Engineer: The target is replication factor A protein 3 from Gigasporaceae, though this chain may be only one domain of it. The binder is a nanobody. Both are numbered sequentially along the chains shown here.
Target sequence: MSSENPRSPRINSALRAKYRGETVRLIGKVLEASSKTAKLEASDKGQVQVVLKPGLDEPLNPESYIEVIGRVNDDLSIKEYNHLAIRDPFDLEAYDLAVQLWQRYPNIF
Starting nanobody: QVQLVESGGGLVQPGRSLRLSCAASGYTISDSIAAWYRQAPGKQRELVASISSKGNSIYADSVKGRFTISRDNGKNTVYLQMNSLKPEDTAVYYCNVNFGQYWGQGTQVTVSS

A model of the two together, with the target as the first chain:
């Protein structure tokens, strides 16, 4: 079950530059992962490097979908604070349309 | 097991109104964002309206002032009231819950003389 957090904007890969140093939410498909990092395909098809928090209890499976909550680093990687697994098929293209519209109406959540 | 079922589409004349309904089963929508998307022939799918779990709504510019999204959590249902319909509103309308995760089958709206 997803939750809403009005202080963490939902972004795609292109929006990371706007949010350097801020905490964001980003959904993507796991392309590859290790114990320390993951590479995601975001909703606009850009690749995003994620620095995973230590002590991950569940392995990240390639081709699965996750929502990452984390801080955007200066190099545009995201330092993970937390992530949520998305178990059912997920339509990233539809999500990106929502991200684009939501950017025009901040603080709606 | 999750199902979203849209209803209320049809053929109407310009200037008339329709109300779309999206009834959910197998999933409780009260904590989720709900939305309506549409896709016309030969066009890209577009987000028409979304409504947060707190009831805050946003609209595409093309429908603002004419369409209203709402939800009835007691009936586990999302609505789209479409007023002052135009031929440009002709499309298949899709209900969506939880940011693109759960989809209905679509309902056709045709606005034509």
Where does the starting design sit?

Analyst: It covers a largely greasy surface on the target: Tyr95, Leu97, Ala98, Leu101 and Trp102 on a helix, with Phe90, Ile108 and Phe109 in nearby loops. Charged residues, including Arg10, Asp91, Glu93 and Arg104, lie among them. All three binder loops take part, and so does the framework: Tyr37 and Leu47 meet the helix, Arg45 pairs with Asp91 and Glu93, and Asp61 pairs with Arg104. All of this, structures and outcomes alike, is computed rather than measured: plausible, but untested.

Engineer: Start in CDR3 with p.Gly100Lys. What is there before the change?

Analyst: Binder Gly100 has only a slight contact with the target's Phe90 and Asp91. The mutant is predicted to bind far worse, so the starting design stays the reference. The model finds no trustworthy placement for it, which leaves no new contacts to read. Lysine's charge should suit nearby Asp91, so the likelier problem is its bulk where glycine has no side chain.

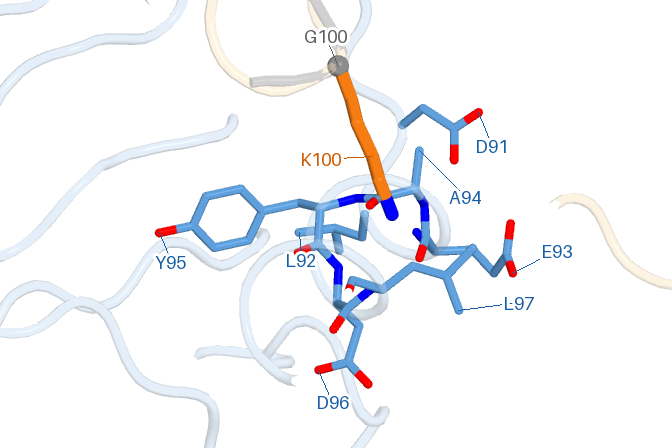
Close-up of p.Gly100Lys laid onto the earlier design's pose, old side chain gray, new one orange, and target residues including Phe90, Asp91 and Tyr95 blue. The close-ups each come from a single predicted structure, whose polar contacts are dashed; the discussion ignores those that don't recur across predictions.

Engineer: Now CDR2, with p.Asn56Arg. What does the asparagine do?

Analyst: Its side chain hydrogen-bonds to the backbone of the target's Ile108 and also rests against that residue. The substitution is expected to make little difference, and the reference stays. Arginine keeps the contact with Ile108 and hydrogen-bonds to the backbone of Asn107 instead. One polar side chain probably just stands in for another.

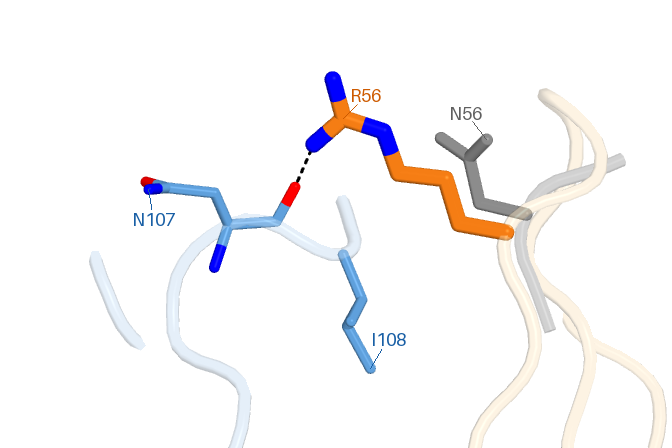
Close-up of p.Asn56Arg with target residues Asn107 and Ile108.

Engineer: Same loop, p.Ser52Leu?

Analyst: Ser52 lies against the target's Phe109. The mutant comes out level with the reference, which is kept. Leucine touches Ile108 as well as Phe109, yet the extra greasy contact brings no predicted gain. The contacts don't say why.

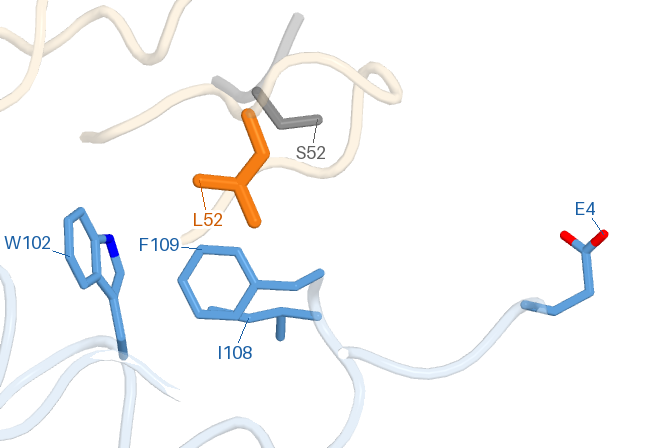
Close-up of p.Ser52Leu with target residues Glu4, Trp102, Ile108 and Phe109.

Engineer: In CDR1, consider p.Ile33Lys. What would the lysine be replacing?

Analyst: A greasy side chain set against two aromatic target residues, Trp102 and Phe109. The substitution is predicted to destabilize the complex severely, and the reference stands. No reliable pose emerges. A likely reason is that lysine brings a positive charge to a spot lined by nonpolar rings.

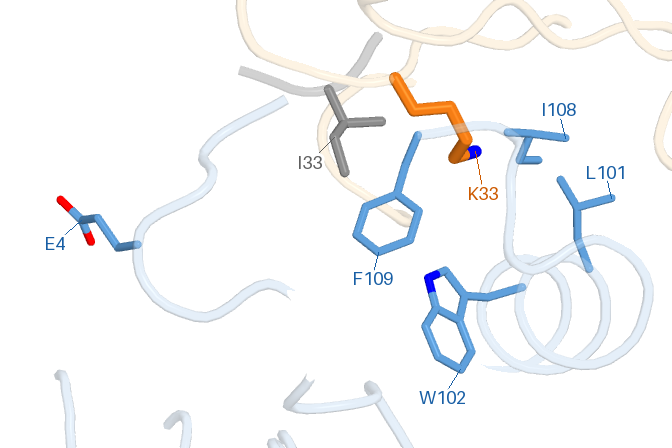
Close-up of p.Ile33Lys with target residues including Leu101, Trp102 and Phe109.

Engineer: And p.Ile58Phe, which swaps one greasy residue for another?

Analyst: Ile58, in CDR2, touches four target residues: Leu101, Trp102, Tyr105 and Ile108. The mutant falls far behind in the prediction and is not carried forward. Its placement is too uncertain to describe. Since both side chains are nonpolar, size is the likelier issue: phenylalanine may be too large for this crowded spot.

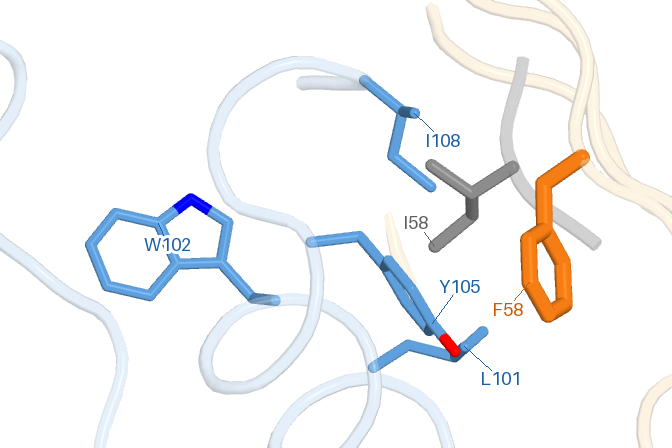
Close-up of p.Ile58Phe with target residues Leu101, Trp102, Tyr105 and Ile108.

Engineer: Next door, p.Tyr59Leu?

Analyst: Tyr59 makes only light contact with the target's Leu101 and Tyr105. The substitution is predicted to leave binding about where it was, so the reference is unchanged. Leucine keeps a faint contact with Leu101 alone. With so little contact at the start, there is probably little to lose.

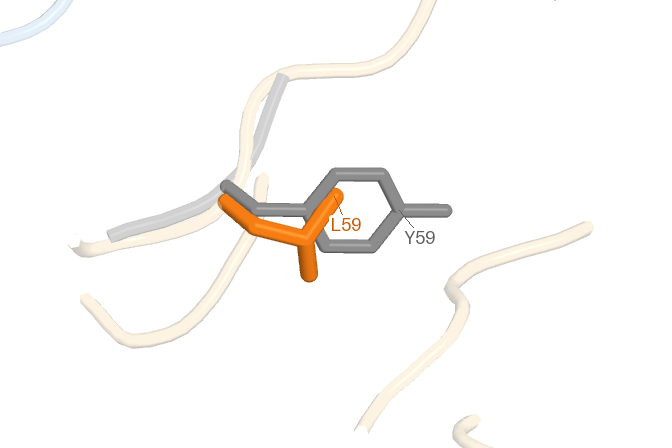
Close-up of p.Tyr59Leu, with no target residue close enough to be drawn.

Engineer: Back to CDR3 for p.Phe99Asn. What surrounds the phenylalanine?

Analyst: The target's Arg10, Phe90, Tyr95 and Trp102, a mostly aromatic setting. The mutant is predicted to bind far worse, and the reference holds. The model offers no pose worth interpreting. Asparagine is smaller and polar, so it probably cannot replace the greasy contact lost there.

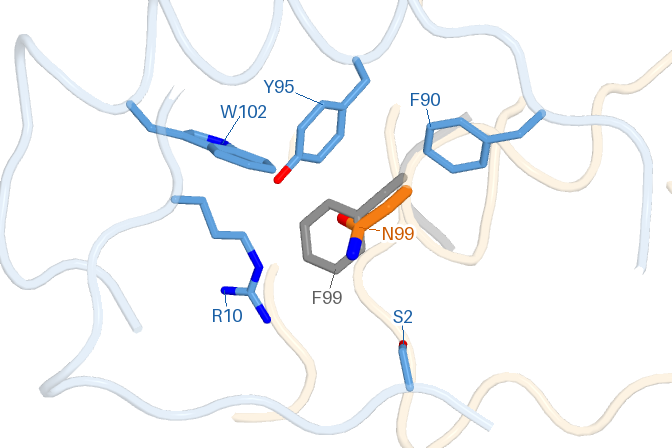
Close-up of p.Phe99Asn laid onto the earlier design's pose, with target residues including Arg10, Phe90, Tyr95 and Trp102.

Engineer: Two positions along, p.Gln101Ile?

Analyst: Gln101 rests against the target's Phe90. The substitution is expected to hurt badly, and it is dropped. No dependable arrangement is predicted. Isoleucine should tolerate a greasy neighbor, so the starting contact does not explain the result; losing glutamine's polar group may matter, but that is tentative.

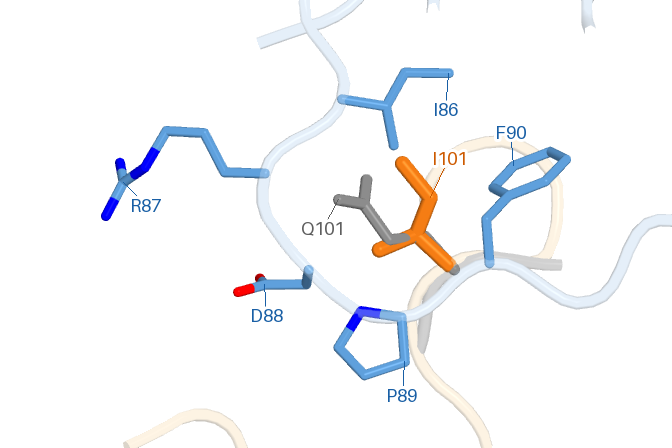
Close-up of p.Gln101Ile laid onto the earlier design's pose, with target residues including Ile86, Arg87 and Phe90.

Engineer: Return to position 33, this time with p.Ile33Pro.

Analyst: The isoleucine being replaced is the one against the target's Trp102 and Phe109. This mutant comes out ahead in the prediction and becomes the new reference. Proline itself has only a light contact with Phe109. Around it, binder Ser50 and Ile58 now reach Phe109, and the backbone of Tyr59 hydrogen-bonds to Arg104. In exchange, Asn56 loses its hydrogen bond to Ile108, Ile58 loses contact with Ile108, and Lys64 loses its hydrogen bond to Tyr105. The benefit may come from this resettling, since proline's own contacts do not account for it.

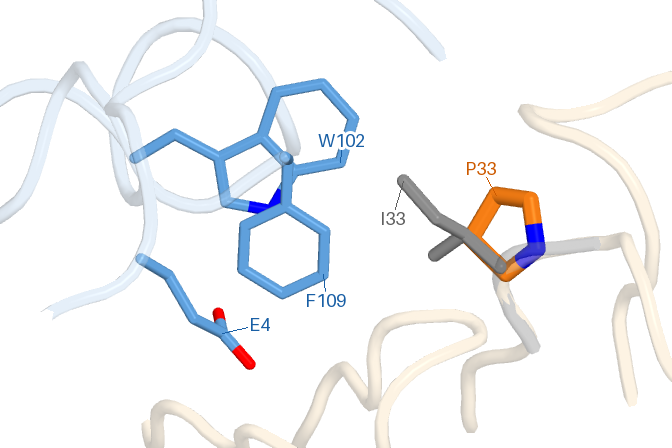
Close-up of p.Ile33Pro with target residues Glu4, Trp102 and Phe109.

Engineer: On that reference, what about p.Tyr102Phe in CDR3?

Analyst: Tyr102 has no lasting contact with the target. The mutant is predicted to bind about equally well, so the reference stays. Phenylalanine makes no steady contact either, though the hydrogen bond from Tyr59's backbone to the target's Arg104 disappears. The substitution removes only a hydroxyl, one with no evident role at the interface.

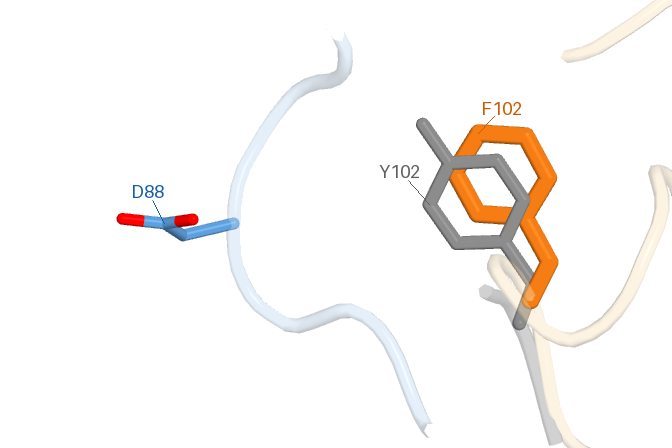
Close-up of p.Tyr102Phe with target residue Asp88.

Engineer: Position 52 again, now p.Ser52Glu?

Analyst: The serine still lies against the target's Phe109. The mutant comes out behind in the prediction, and the reference is kept. Glutamate also touches Phe109, and Ile58 regains Ile108. But Ser50 loses both its hydrogen bond to Trp102 and its contact with Phe109, and Tyr59's backbone loses its bond to Arg104. A negative charge probably sits poorly against a nonpolar ring.

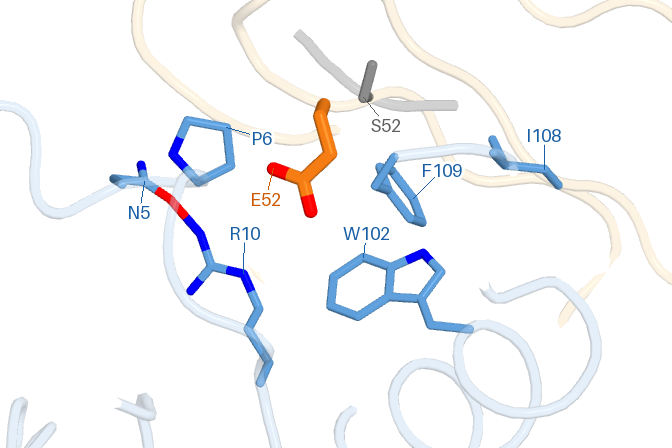
Close-up of p.Ser52Glu with target residues including Arg10, Trp102, Ile108 and Phe109.

Engineer: And p.Asn56Phe, at the position where arginine was tried?

Analyst: In the current reference, Asn56 rests against the target's Ile108 without its earlier hydrogen bond. The substitution is predicted to stabilize the complex, and the mutant becomes the reference. Phenylalanine meets the same residue, Ile108. The likely advantage is a larger nonpolar surface against a greasy partner, something a charged arginine supplies less well.

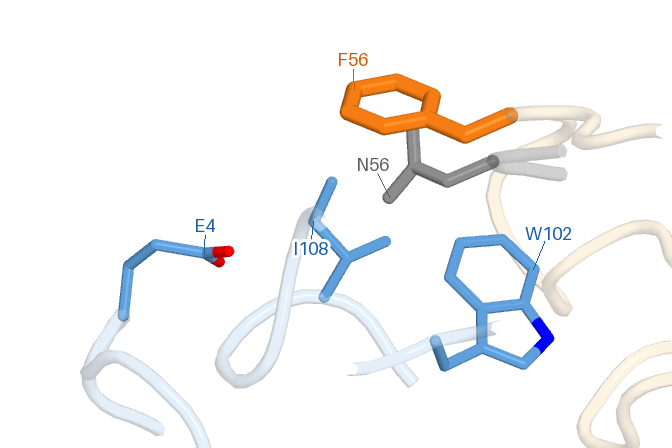
Close-up of p.Asn56Phe with target residues Glu4, Trp102 and Ile108.

Engineer: Position 99 once more, with p.Phe99Gln?

Analyst: Here Phe99 touches the target's Arg10, Tyr95 and Phe109. The mutant is expected to do far worse, so the reference remains. Once again there is no pose to rely on. Glutamine is longer than asparagine but just as polar, which suggests that polarity is a problem in this greasy setting.

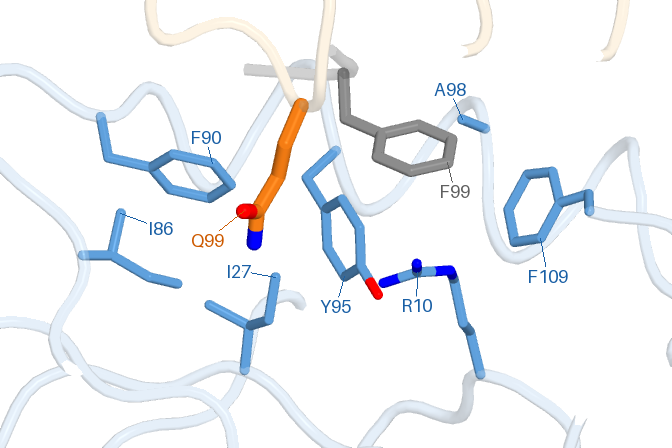
Close-up of p.Phe99Gln laid onto the earlier design's pose, with target residues including Arg10, Tyr95 and Phe109.

Engineer: What about p.Ile51Pro in CDR2?

Analyst: Ile51 has no steady contact with the target. Even so, the substitution is predicted to destabilize the complex strongly, and it is set aside. The binding arrangement can no longer be placed with confidence. Target contacts cannot explain this; proline's rigid ring may disturb the shape of the loop.

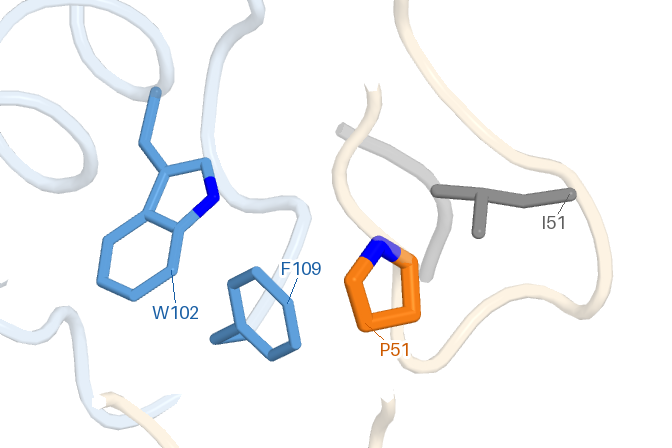
Close-up of p.Ile51Pro with target residues Trp102 and Phe109.

Engineer: Beside it, p.Ser50Arg?

Analyst: Ser50 hydrogen-bonds to the target's Trp102. The mutant lands far behind in the prediction, leaving the reference in place. Its pose is too unsure to yield contacts. Arginine is much larger than serine and charged, and probably does not fit where the small side chain does.

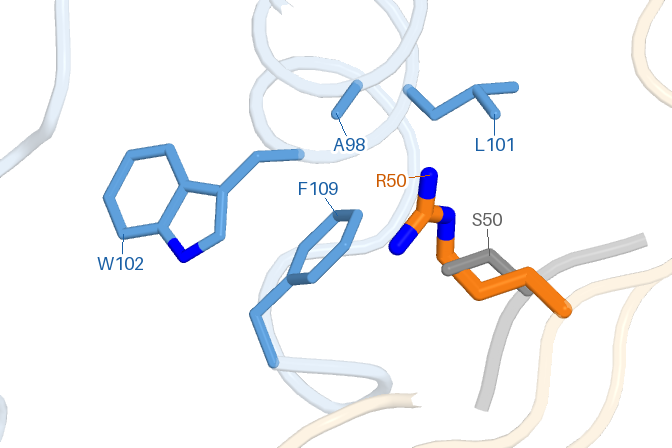
Close-up of p.Ser50Arg with target residues Ala98, Leu101, Trp102 and Phe109.

Engineer: At position 99, how does p.Phe99Leu fare?

Analyst: The phenylalanine still meets the target's Arg10, Tyr95 and Phe109. The mutant is predicted to bind better and takes over as the reference. Leucine touches Arg10, Phe90, Tyr95 and Trp102, giving up Phe109. It stays nonpolar, unlike asparagine and glutamine, and its smaller size may suit the site better than phenylalanine.

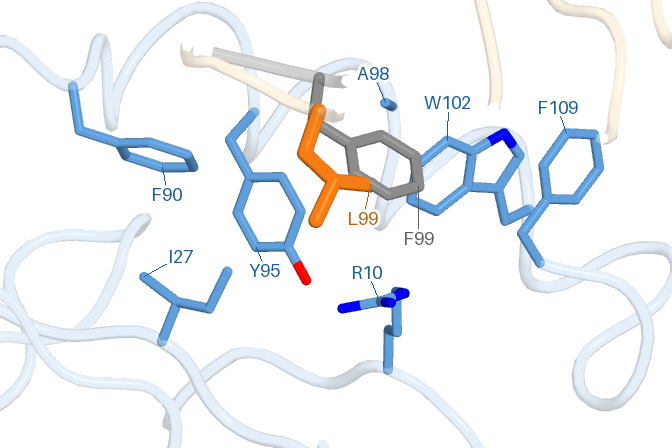
Close-up of p.Phe99Leu with target residues including Arg10, Phe90, Tyr95 and Trp102.

Engineer: Then position 33 again, with p.Pro33Leu?

Analyst: Pro33 lies against the target's Phe109. The substitution is expected to hurt, and proline is retained. Leucine reaches Trp102 as well as Phe109, while Ser50 loses its contact with Phe109. More greasy contact at position 33 evidently does not ensure a better prediction; the bulkier side chain may displace its neighbors.

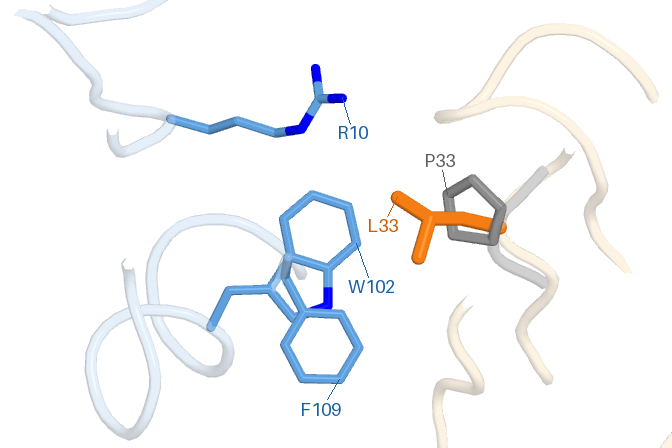
Close-up of p.Pro33Leu with target residues Arg10, Trp102 and Phe109.

Engineer: Which design is best overall?

Analyst: The one carrying p.Ile33Pro + p.Asn56Phe + p.Phe99Leu. It is predicted to bind far better than the starting design, with a confidently modelled interface.
Final nanobody: QVQLVESGGGLVQPGRSLRLSCAASGYTISDSPAAWYRQAPGKQRELVASISSKGFSIYADSVKGRFTISRDNGKNTVYLQMNSLKPEDTAVYYCNVNLGQYWGQGTQVTVSS

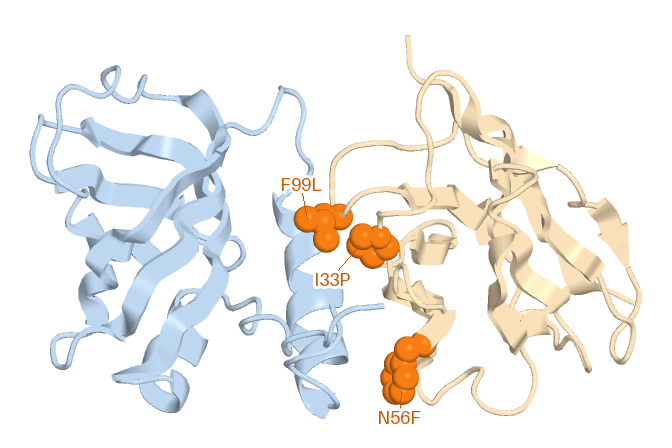
The whole final complex, target pale blue and binder pale orange, with the side chains that differ from the start as orange spheres.

Engineer: So what does this target want from a binder?

Analyst: The predictions favor nonpolar side chains, matched in size to each spot, against the greasy surface around Tyr95, Leu101, Trp102, Ile108 and Phe109. At position 99 leucine does best, phenylalanine is weaker, and polar asparagine and glutamine fail badly. At 56 a large aromatic ring against Tyr105 and Ile108 is favored, while arginine merely matches asparagine in the starting design. At 33 proline is preferred to isoleucine or leucine, and lysine is much worse. Each of the three gains appears as a single step, but on a changing reference, so their sizes need not carry over to another background.

Around them, the predictions favor keeping serine at 50, where it bonds to Trp102, and isoleucine at 58, where phenylalanine fares far worse. They also favor keeping Gly100, whose backbone bonds to Asp91's, and Gln101, whose side chain bonds to Arg87's backbone in the final model. Position 52 accepts leucine but not glutamate. The single changes tried at 59 and 102 matter little, whereas proline at 51 is costly despite the lack of steady target contact.

The framework supplies polar anchors: Tyr37 to Ala94's backbone, Arg45 to Asp91, and Asp61 to Arg104. Leu47 and Trp103 add nonpolar contact. None of these was varied, so their importance is inferred from contacts alone. Lys64 sits near the like-charged Arg104, a possible weakness that is also untested. Above all, avoid putting charge or extra bulk into the tight, greasy center of the site.